Interviewer: What chemical problem does this site pose for an antibody?

Designer: The target, a DUF2846 domain-containing protein from Myxococcota, presents strands and loops where charged and hydrophobic side chains lie close together. A binder has to cover that surface while compensating the polar groups it takes out of water. All structures and outcomes here are computed, and none is confirmed by experiment.

Interviewer: The target sequence is: MRLRVSFEKPGFFLNAPRLLVRLDGRTLFDGSFKEGFDVSLDVQPGRHVIETFIGPRPDFARTQRIELALTTEGGYRDVPAVEARLRYSRLTGNFERKASLSTRV

The starting antibody Fv is: VH: QVQLVQSGAEVKKPGASVKVSCKASGYTFTDDLMHWVRQAPGQGLEWMGVINPGNGLTKYAQNFQDRVTMTRDTSISTAYMELSRLRSDDTAVYYCARENLREGLDAFDYWGQGTTVTVSS VL: DIVMSQSPSSLSASVGDRVTITCKSSQSENLVVVSLTTYAWYQQKPGKSPKLLIYWASTRASGVPDRFSGSGSGTDFTLTISSLQPEDFATYYCQQSDDDSTFGQGTKLEIK

A model of the two together, with the target as the first chain:
Amino acid sequence: MRLRVSFEKPGFFLNAPRLLVRLDGRTLFDGSFKEGFDVSLDVQPGRHVIETFIGPRPDFARTQRIELALTTEGGYRDVPAVEARLRYSRLTGNFERKASLSTRV
Amino acid sequence: QVQLVQSGAEVKKPGASVKVSCKASGYTFTDDLMHWVRQAPGQGLEWMGVINPGNGLTKYAQNFQDRVTMTRDTSISTAYMELSRLRSDDTAVYYCARENLREGLDAFDYWGQGTTVTVSS
Amino acid sequence: DIVMSQSPSSLSASVGDRVTITCKSSQSENLVVVSLTTYAWYQQKPGKSPKLLIYWASTRASGVPDRFSGSGSGTDFTLTISSLQPEDFATYYCQQSDDDSTFGQGTKLEIK
Repeated sequence: MRLRVSFEKPGFFLNAPRLLVRLDGRTLFDGSFKEGFDVSLDVQPGRHVIETFIGPRPDFARTQRIELALTTEGGYRDVPAVEARLRYSRLTGNFERKASLSTRV
Repeated sequence: QVQLVQSGAEVKKPGASVKVSCKASGYTFTDDLMHWVRQAPGQGLEWMGVINPGNGLTKYAQNFQDRVTMTRDTSISTAYMELSRLRSDDTAVYYCARENLREGLDAFDYWGQGTTVTVSS
Repeated sequence: DIVMSQSPSSLSASVGDRVTITCKSSQSENLVVVSLTTYAWYQQKPGKSPKLLIYWASTRASGVPDRFSGSGSGTDFTLTISSLQPEDFATYYCQQSDDDSTFGQGTKLEIK
């Protein structure tokens, strides 16, 4: 099935830190938090883990784990694509523990 | 050692306000989140909200949104929870609890001793 | 919007017994992200503050005896005490932290 993982360009940041994003240990993005990112790939149904790391290497200041439970159950059709939009919290200075999910292509 | 020490017991009348303090020690107060949880007599735990002492931002449980205010004073490593327009069903033990944001526990690893607030007519 | 339901609400057991406490989160019929990293278990003894036992669904907090274990998948999570000790008399709470925190109603464990 198709998975799209994205983070929309955040608003104003004076000095944006680095952002590293992994899916099941595979690097999806490594760059500036200020840029956002949008990556699509094919994955198996089942459990997946998005890890995010904000801050300078090697000691990231903020890390998050976001688990996805991707299922193909739903009558006659597989879910053709899932979009996981990562959301940043200014309260924590970190990504939220959940992504915004959409099943639309 | 991480320690959270809360203010003493309070007795209030309906319609009053209460402000509970939570003094933190043994860690950098501004690095982690401070949650507030209450427990009515014989009842379970009820989450009230959270403050980030580093930036002063808050998020409140929907049931408390219009009555609770969470603040902090970083110069004395102290968090505060104020609950207004008290009624008898606000009688509870009020806890502060730390979420270790730096290590990402997603759980409350240290708790204050609790502050009993009694609301009686 | 998530409701955490614990079972049983109370339980009596003998020292040395294996006990299991179950927690279920409410579900949507939509495709749902369920994060294991948001589940925790707490112990509360009478007159005391809660104590963290398990975080990330299955990781024991520092100083917690290895007779305590957590497991689960999807919306079903369990706390197991493999050999009950007299000091395990307490009330146990599950928690899901999905940006807001939601606690189960508690399970009172009585030791006979």

HC and LC mark the antibody's heavy and light chains, each numbered sequentially. What happens with leucine in place of LC Val34 and alanine in place of LC Ser97?

Designer: Val34, in CDR-L1, only grazes target Glu67, and Ser97, in CDR-L3, grazes target Arg97. The pair is predicted to be neutral, so the starting design remains the current lead. Leu34 stays marginal and Ala97 makes no lasting contact, which suggests little is at stake.

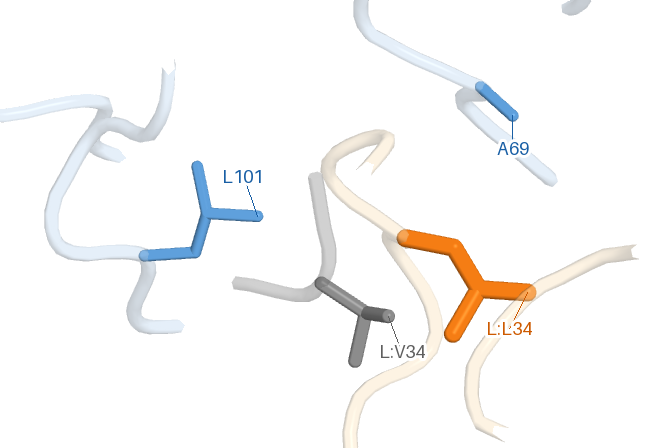
Leucine in place of LC Val34 near target Ala69 and Leu101, with the old side chain gray, the new one orange and the target blue. The close-ups each come from a single predicted structure, whose polar contacts are dashed; the text follows the consensus of the predictions, so the two can differ.

Interviewer: And tyrosine in place of HC Leu33?

Designer: This CDR-H1 leucine brushes target Leu91 and Thr92. Predicted binding is far weaker, and the candidate has no reliable pose. The ring may be too bulky, but there are no trustworthy contacts to show that.

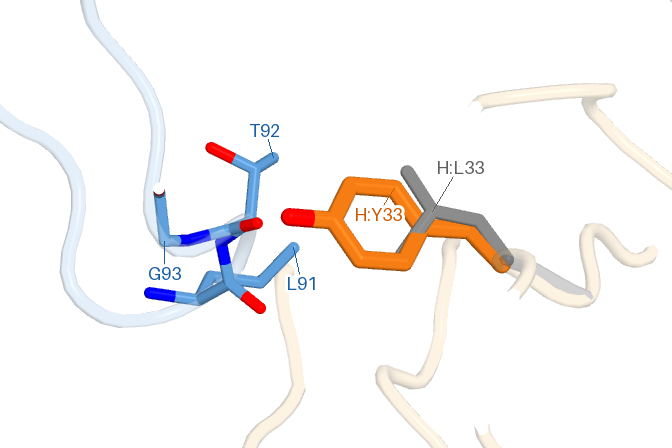
Tyrosine in place of HC Leu33, overlaid on the earlier pose beside target Leu91, Thr92 and Gly93.

Interviewer: What about proline in place of LC Leu31, with glutamine in place of LC Ser35?

Designer: Both are in CDR-L1, where Leu31 rests on target Thr103 and Ser35 skims target Glu67 and Arg97. The pair is expected to enhance affinity, and this becomes the current lead. Gln35 hydrogen-bonds to the backbone of target Arg97 and Ala99 and lies against Ile66, Leu68 and Lys98. The backbones of LC Pro31 and Val32 bond to target Thr71. Glutamine's reach and proline's rigidity could both contribute.

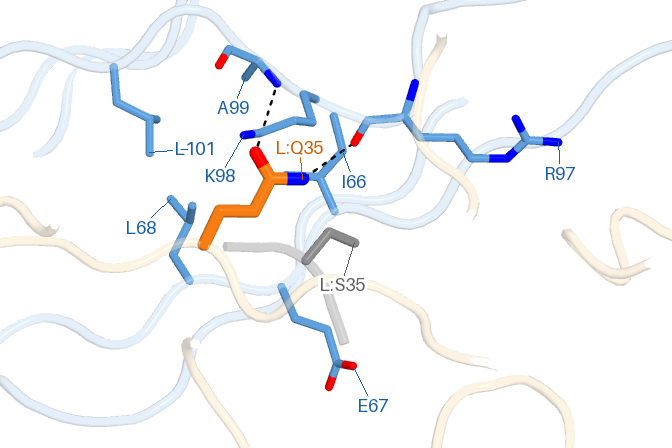
Glutamine in place of LC Ser35, among target Ile66, Leu68, Arg97, Lys98 and Ala99.

Interviewer: How about tyrosine in place of HC Asn52 and serine in place of HC Asp106?

Designer: Asn52, in CDR-H2, hydrogen-bonds to the backbone of target Leu91, while Asp106, in CDR-H3, forms a salt bridge with target Arg97. The combination is predicted to be strongly deleterious. Tyr52 bonds to target Arg62 instead, and Ser106 offers Arg97 an uncharged hydrogen bond. Either exchange could be responsible.

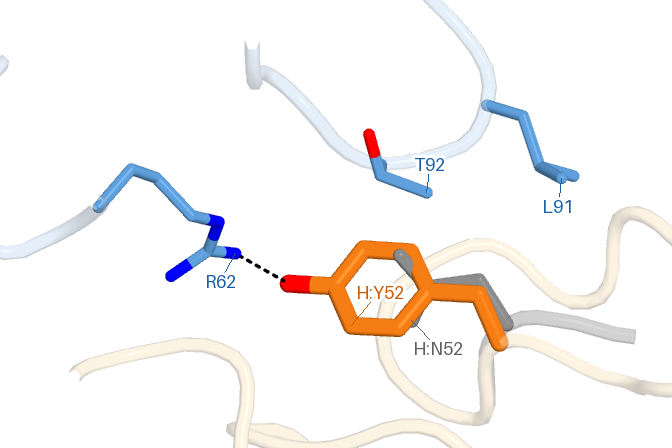
Tyrosine in place of HC Asn52, with target Arg62, Leu91 and Thr92.

Interviewer: And serine in place of both HC Asn55 and LC Gln35?

Designer: Each bonds to target backbone, Asn55 at Arg90 and Leu91, Gln35 at Arg97 and Ala99. This candidate is expected to reduce affinity sharply. Neither serine keeps those bonds, probably because it is too short.

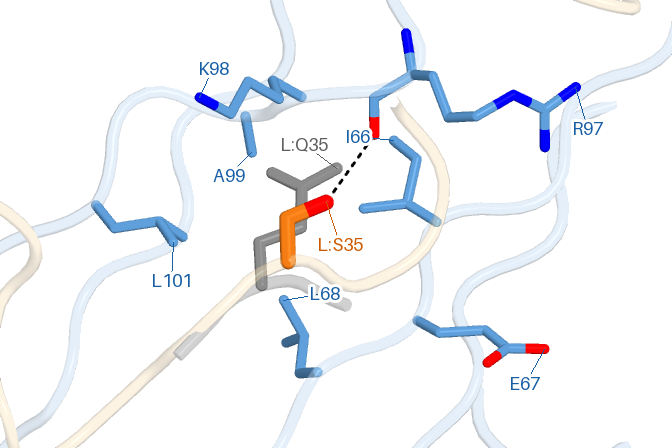
Serine in place of LC Gln35, near target Ile66, Arg97, Lys98 and Ala99.

Interviewer: What of valine in place of HC Asn55, plus isoleucine in place of HC Leu101?

Designer: Asn55 holds that same target loop, and Leu101, in CDR-H3, leans on target Arg62 and Thr92. Predicted binding is much weaker. Ile101 keeps the packing and CDR-H3 gains backbone bonds to target Thr63 and Asn94, but Val55 loses contact. Valine's side chain cannot hydrogen-bond, making it the likelier cause.

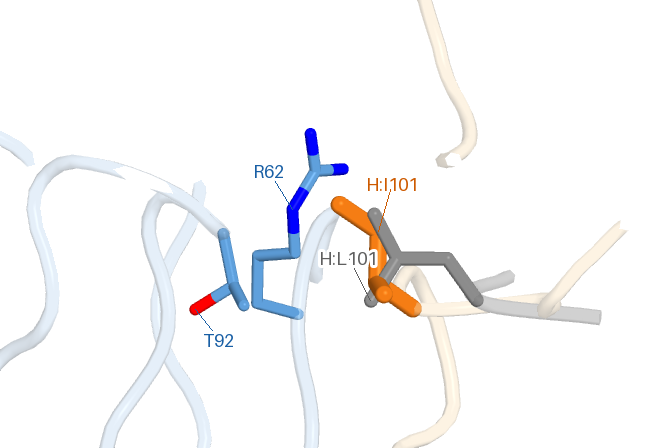
Isoleucine in place of HC Leu101, beside target Arg62 and Thr92.

Interviewer: What does valine in place of LC Thr37 do?

Designer: This CDR-L1 threonine hardly reaches target Lys98. The mutation is predicted to be neutral and is not kept. Val37 has no stable contact, and the threonine hydroxyl apparently contributes little.

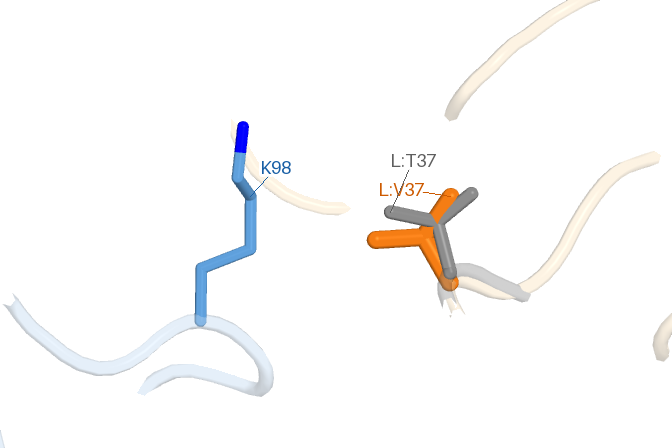
Valine in place of LC Thr37, near target Lys98.

Interviewer: And glutamine in place of LC Asn30, with asparagine in place of LC Asp98?

Designer: Asn30 grazes target Thr103, and Asp98, in CDR-L3, lies against target Lys98. Together the mutations are predicted to be highly deleterious. Gln30 brushes target Leu101, Asn98 still meets Lys98, and LC Val32 loses its bond to target Thr71. Removing a negative charge beside lysine may hurt, as may disturbing CDR-L1.

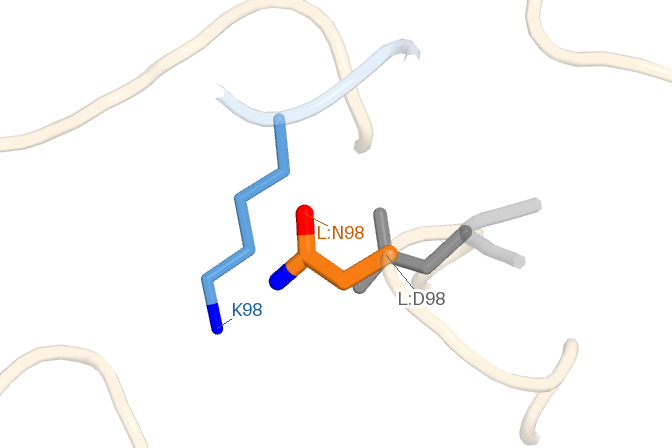
Asparagine in place of LC Asp98, beside target Lys98.

Interviewer: How does isoleucine in place of HC Leu101 fare with asparagine in place of HC Asp106?

Designer: Leu101 contacts target Arg62 and Thr92, and Asp106 pairs with target Arg97. Predicted binding is stronger, making this the current lead. Asn106 gives up the salt bridge but stays against Arg97 and hydrogen-bonds to target Gln64, while Ile101 pairs backbone to backbone with target Thr63. The new bonds to this strand plausibly outweigh the lost charge pair.

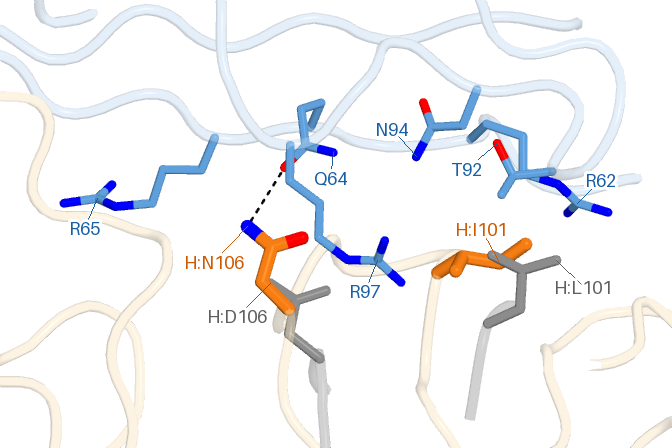
Isoleucine in place of HC Leu101 and asparagine in place of HC Asp106, with target Arg62, Gln64 and Arg97.

Interviewer: What about histidine in place of HC Leu33 and glutamine in place of LC Asp98?

Designer: Leu33 now sits on target Thr92. Asp98 touches target Lys98 and bonds through its backbone to target Arg97. The pair is expected to reduce affinity greatly, and no dependable pose emerges to explain why. Both positions also change in earlier unfavorable candidates, so either could matter.

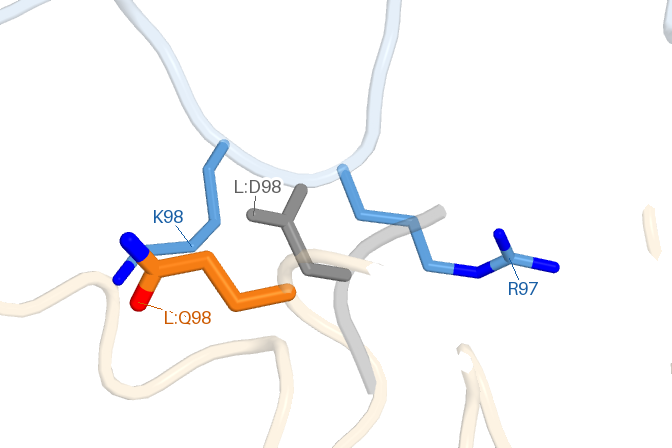
Glutamine in place of LC Asp98, overlaid on the earlier pose near target Arg97 and Lys98.

Interviewer: And leucine back in place of HC Ile101, alone?

Designer: Ile101 rests on target Arg62 and pairs with the backbone of target Thr63. Predicted binding is essentially unchanged, so isoleucine stays. Leucine makes the same contacts, which points to HC Asn106 as the source of the earlier gain.

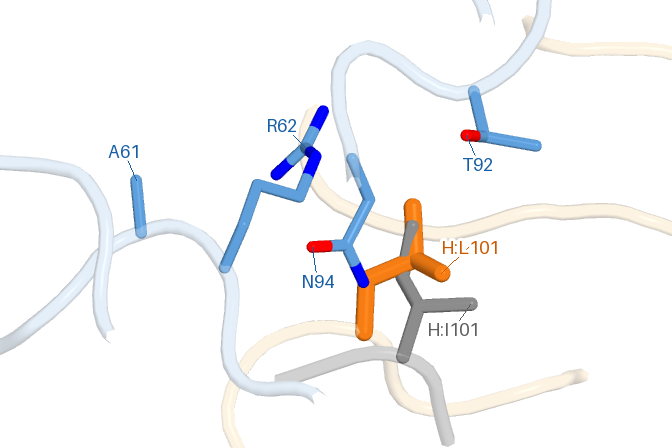
Leucine in place of HC Ile101, with target Ala61, Arg62, Thr92 and Asn94.

Interviewer: What follows from histidine in place of LC Pro31 and arginine in place of LC Val34?

Designer: Pro31 now only skims target Thr71, and Val34 pairs backbone to backbone with target Ala69. The candidate is predicted to be neutral and is set aside. Both contacts persist, presumably because neither needs a particular side chain.

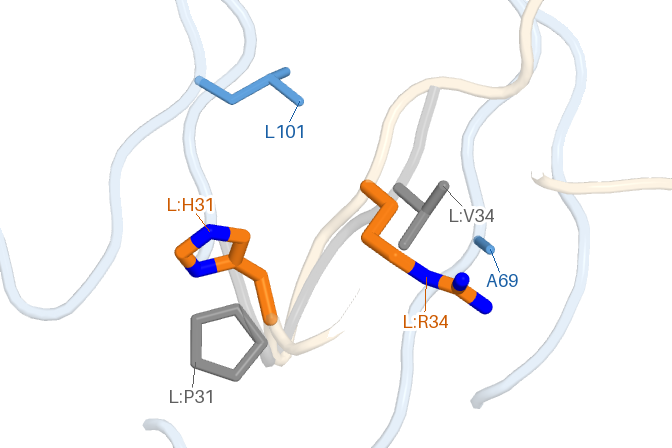
Arginine in place of LC Val34 and histidine in place of LC Pro31, with target Ala69 and Leu101.

Interviewer: And serine in place of HC Thr30, with glutamine in place of LC Val34?

Designer: Thr30, in CDR-H1, brushes target Arg62, and Val34 has its bond to target Ala69. Expected affinity is about the same, and the current lead stands. Ser30 makes no lasting contact, while Gln34 keeps the backbone bond, again suggesting a tolerant position.

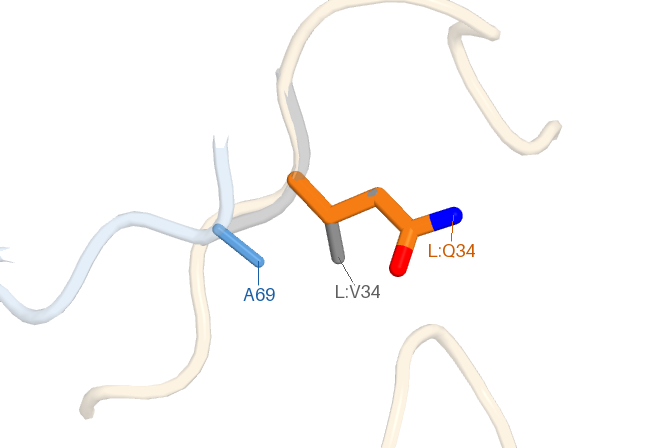
Glutamine in place of LC Val34, beside target Ala69.

Interviewer: What about serine in place of LC Thr37?

Designer: Thr37 has no consistent target contact in the current lead. The mutation is predicted to be beneficial and is carried forward. Ser37 hydrogen-bonds to the backbone of target Arg65 and Glu67. Nearby, LC Gln35 gains packing against target Ala99 and Leu101 but loses its Ile66 contact and Arg97 bond. An unbranched side chain probably lets the hydroxyl approach the strand, whereas threonine is more hindered and valine has no hydroxyl.

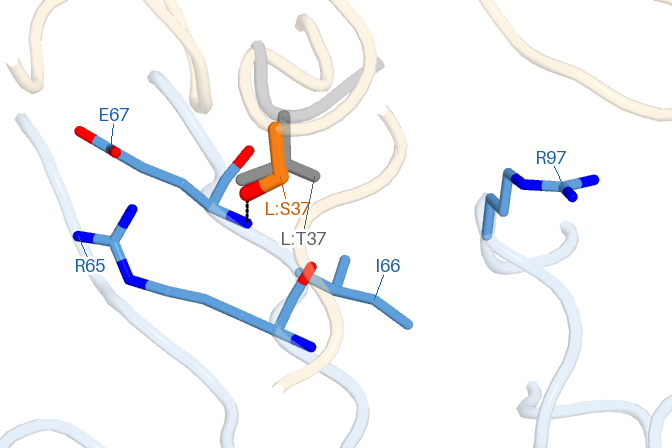
Serine in place of LC Thr37, with target Arg65, Ile66, Glu67 and Arg97.

Interviewer: And isoleucine in place of HC Leu33?

Designer: Leu33 lies against target Thr92. The swap is predicted to be neutral, so leucine remains. Ile33 only grazes target Thr92 and Arg97, but HC Ile101 picks up contact with Thr92. Aliphatic residues seem to fit here better than rings.

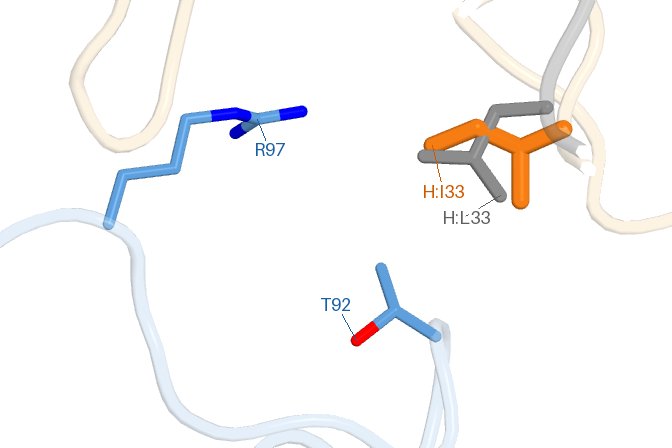
Isoleucine in place of HC Leu33, near target Thr92 and Arg97.

Interviewer: How about aspartate in place of HC Glu99?

Designer: This CDR-H3 glutamate forms a salt bridge with target Arg97. Predicted binding is weaker. Asp99 keeps the bridge, but the bonds around Arg97 rearrange: HC Asn106 and LC Ser97 join in while LC Asp98 lets go. The shorter acid may impose poorer geometry, though the contacts alone do not explain the loss.

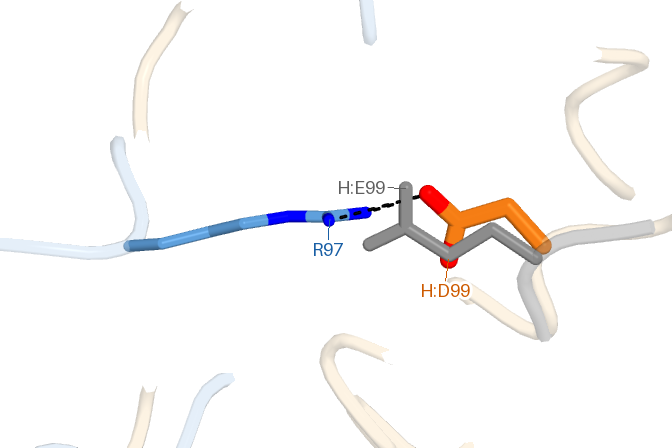
Aspartate in place of HC Glu99, beside target Arg97.

Interviewer: And leucine in place of HC Asn106?

Designer: Asn106 bonds to target Gln64 and rests against target Arg97. The mutation is expected to reduce affinity. Leucine preserves the packing but loses the Gln64 bond, so the amide appears to matter beyond filling space.

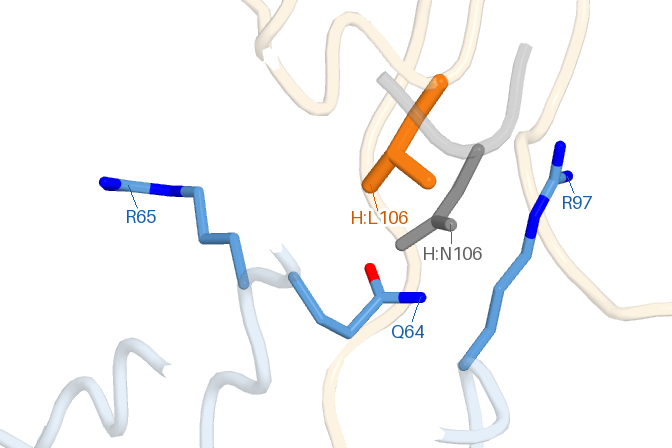
Leucine in place of HC Asn106, with target Gln64, Arg65 and Arg97.

Interviewer: Which candidate is best overall?

Designer: The one carrying LC Pro31, Gln35 and Ser37 with HC Ile101 and Asn106. Its predicted binding is far stronger than that of the starting design, and its sequence is: VH: QVQLVQSGAEVKKPGASVKVSCKASGYTFTDDLMHWVRQAPGQGLEWMGVINPGNGLTKYAQNFQDRVTMTRDTSISTAYMELSRLRSDDTAVYYCARENIREGLNAFDYWGQGTTVTVSS VL: DIVMSQSPSSLSASVGDRVTITCKSSQSENPVVVQLSTYAWYQQKPGKSPKLLIYWASTRASGVPDRFSGSGSGTDFTLTISSLQPEDFATYYCQQSDDDSTFGQGTKLEIK

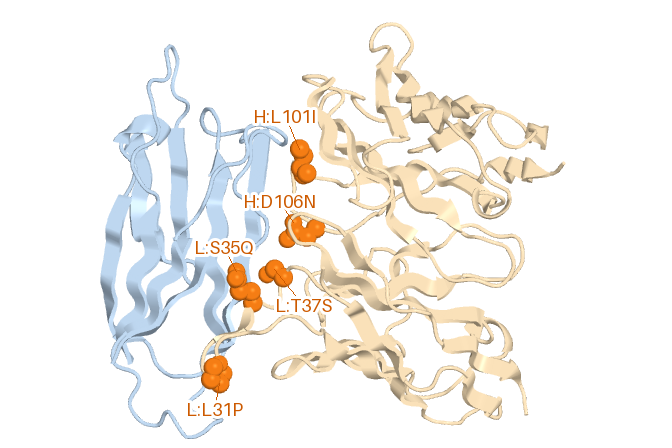
The final complex, with the target pale blue, the binder pale orange and side chains that differ from the start as orange spheres.

Interviewer: So what does this target want from a binder?

Designer: The predictions favor hydrogen bonds to its backbone from polar side chains of suitable reach: glutamine at LC 35, serine at LC 37, and asparagine at HC 52 and 55. The antibody's own backbone also pairs with the target, through CDR-L1 at Glu67, Ala69 and Thr71 and through CDR-H3 at Thr63. Side chains can vary at LC 34 and, between leucine and isoleucine, at HC 101.

Around target Arg97 and Lys98, they favor glutamate at HC 99, aspartate at LC 98, and an asparagine at HC 106 that also reaches target Gln64. HC 33 does best with leucine or isoleucine. They disfavor tyrosine there, a shorter acid at HC 99 and leucine at HC 106. Replacing HC Asn52, HC Asn55, LC Gln35 or LC Asp98 also looks costly, though that evidence comes only from paired mutations.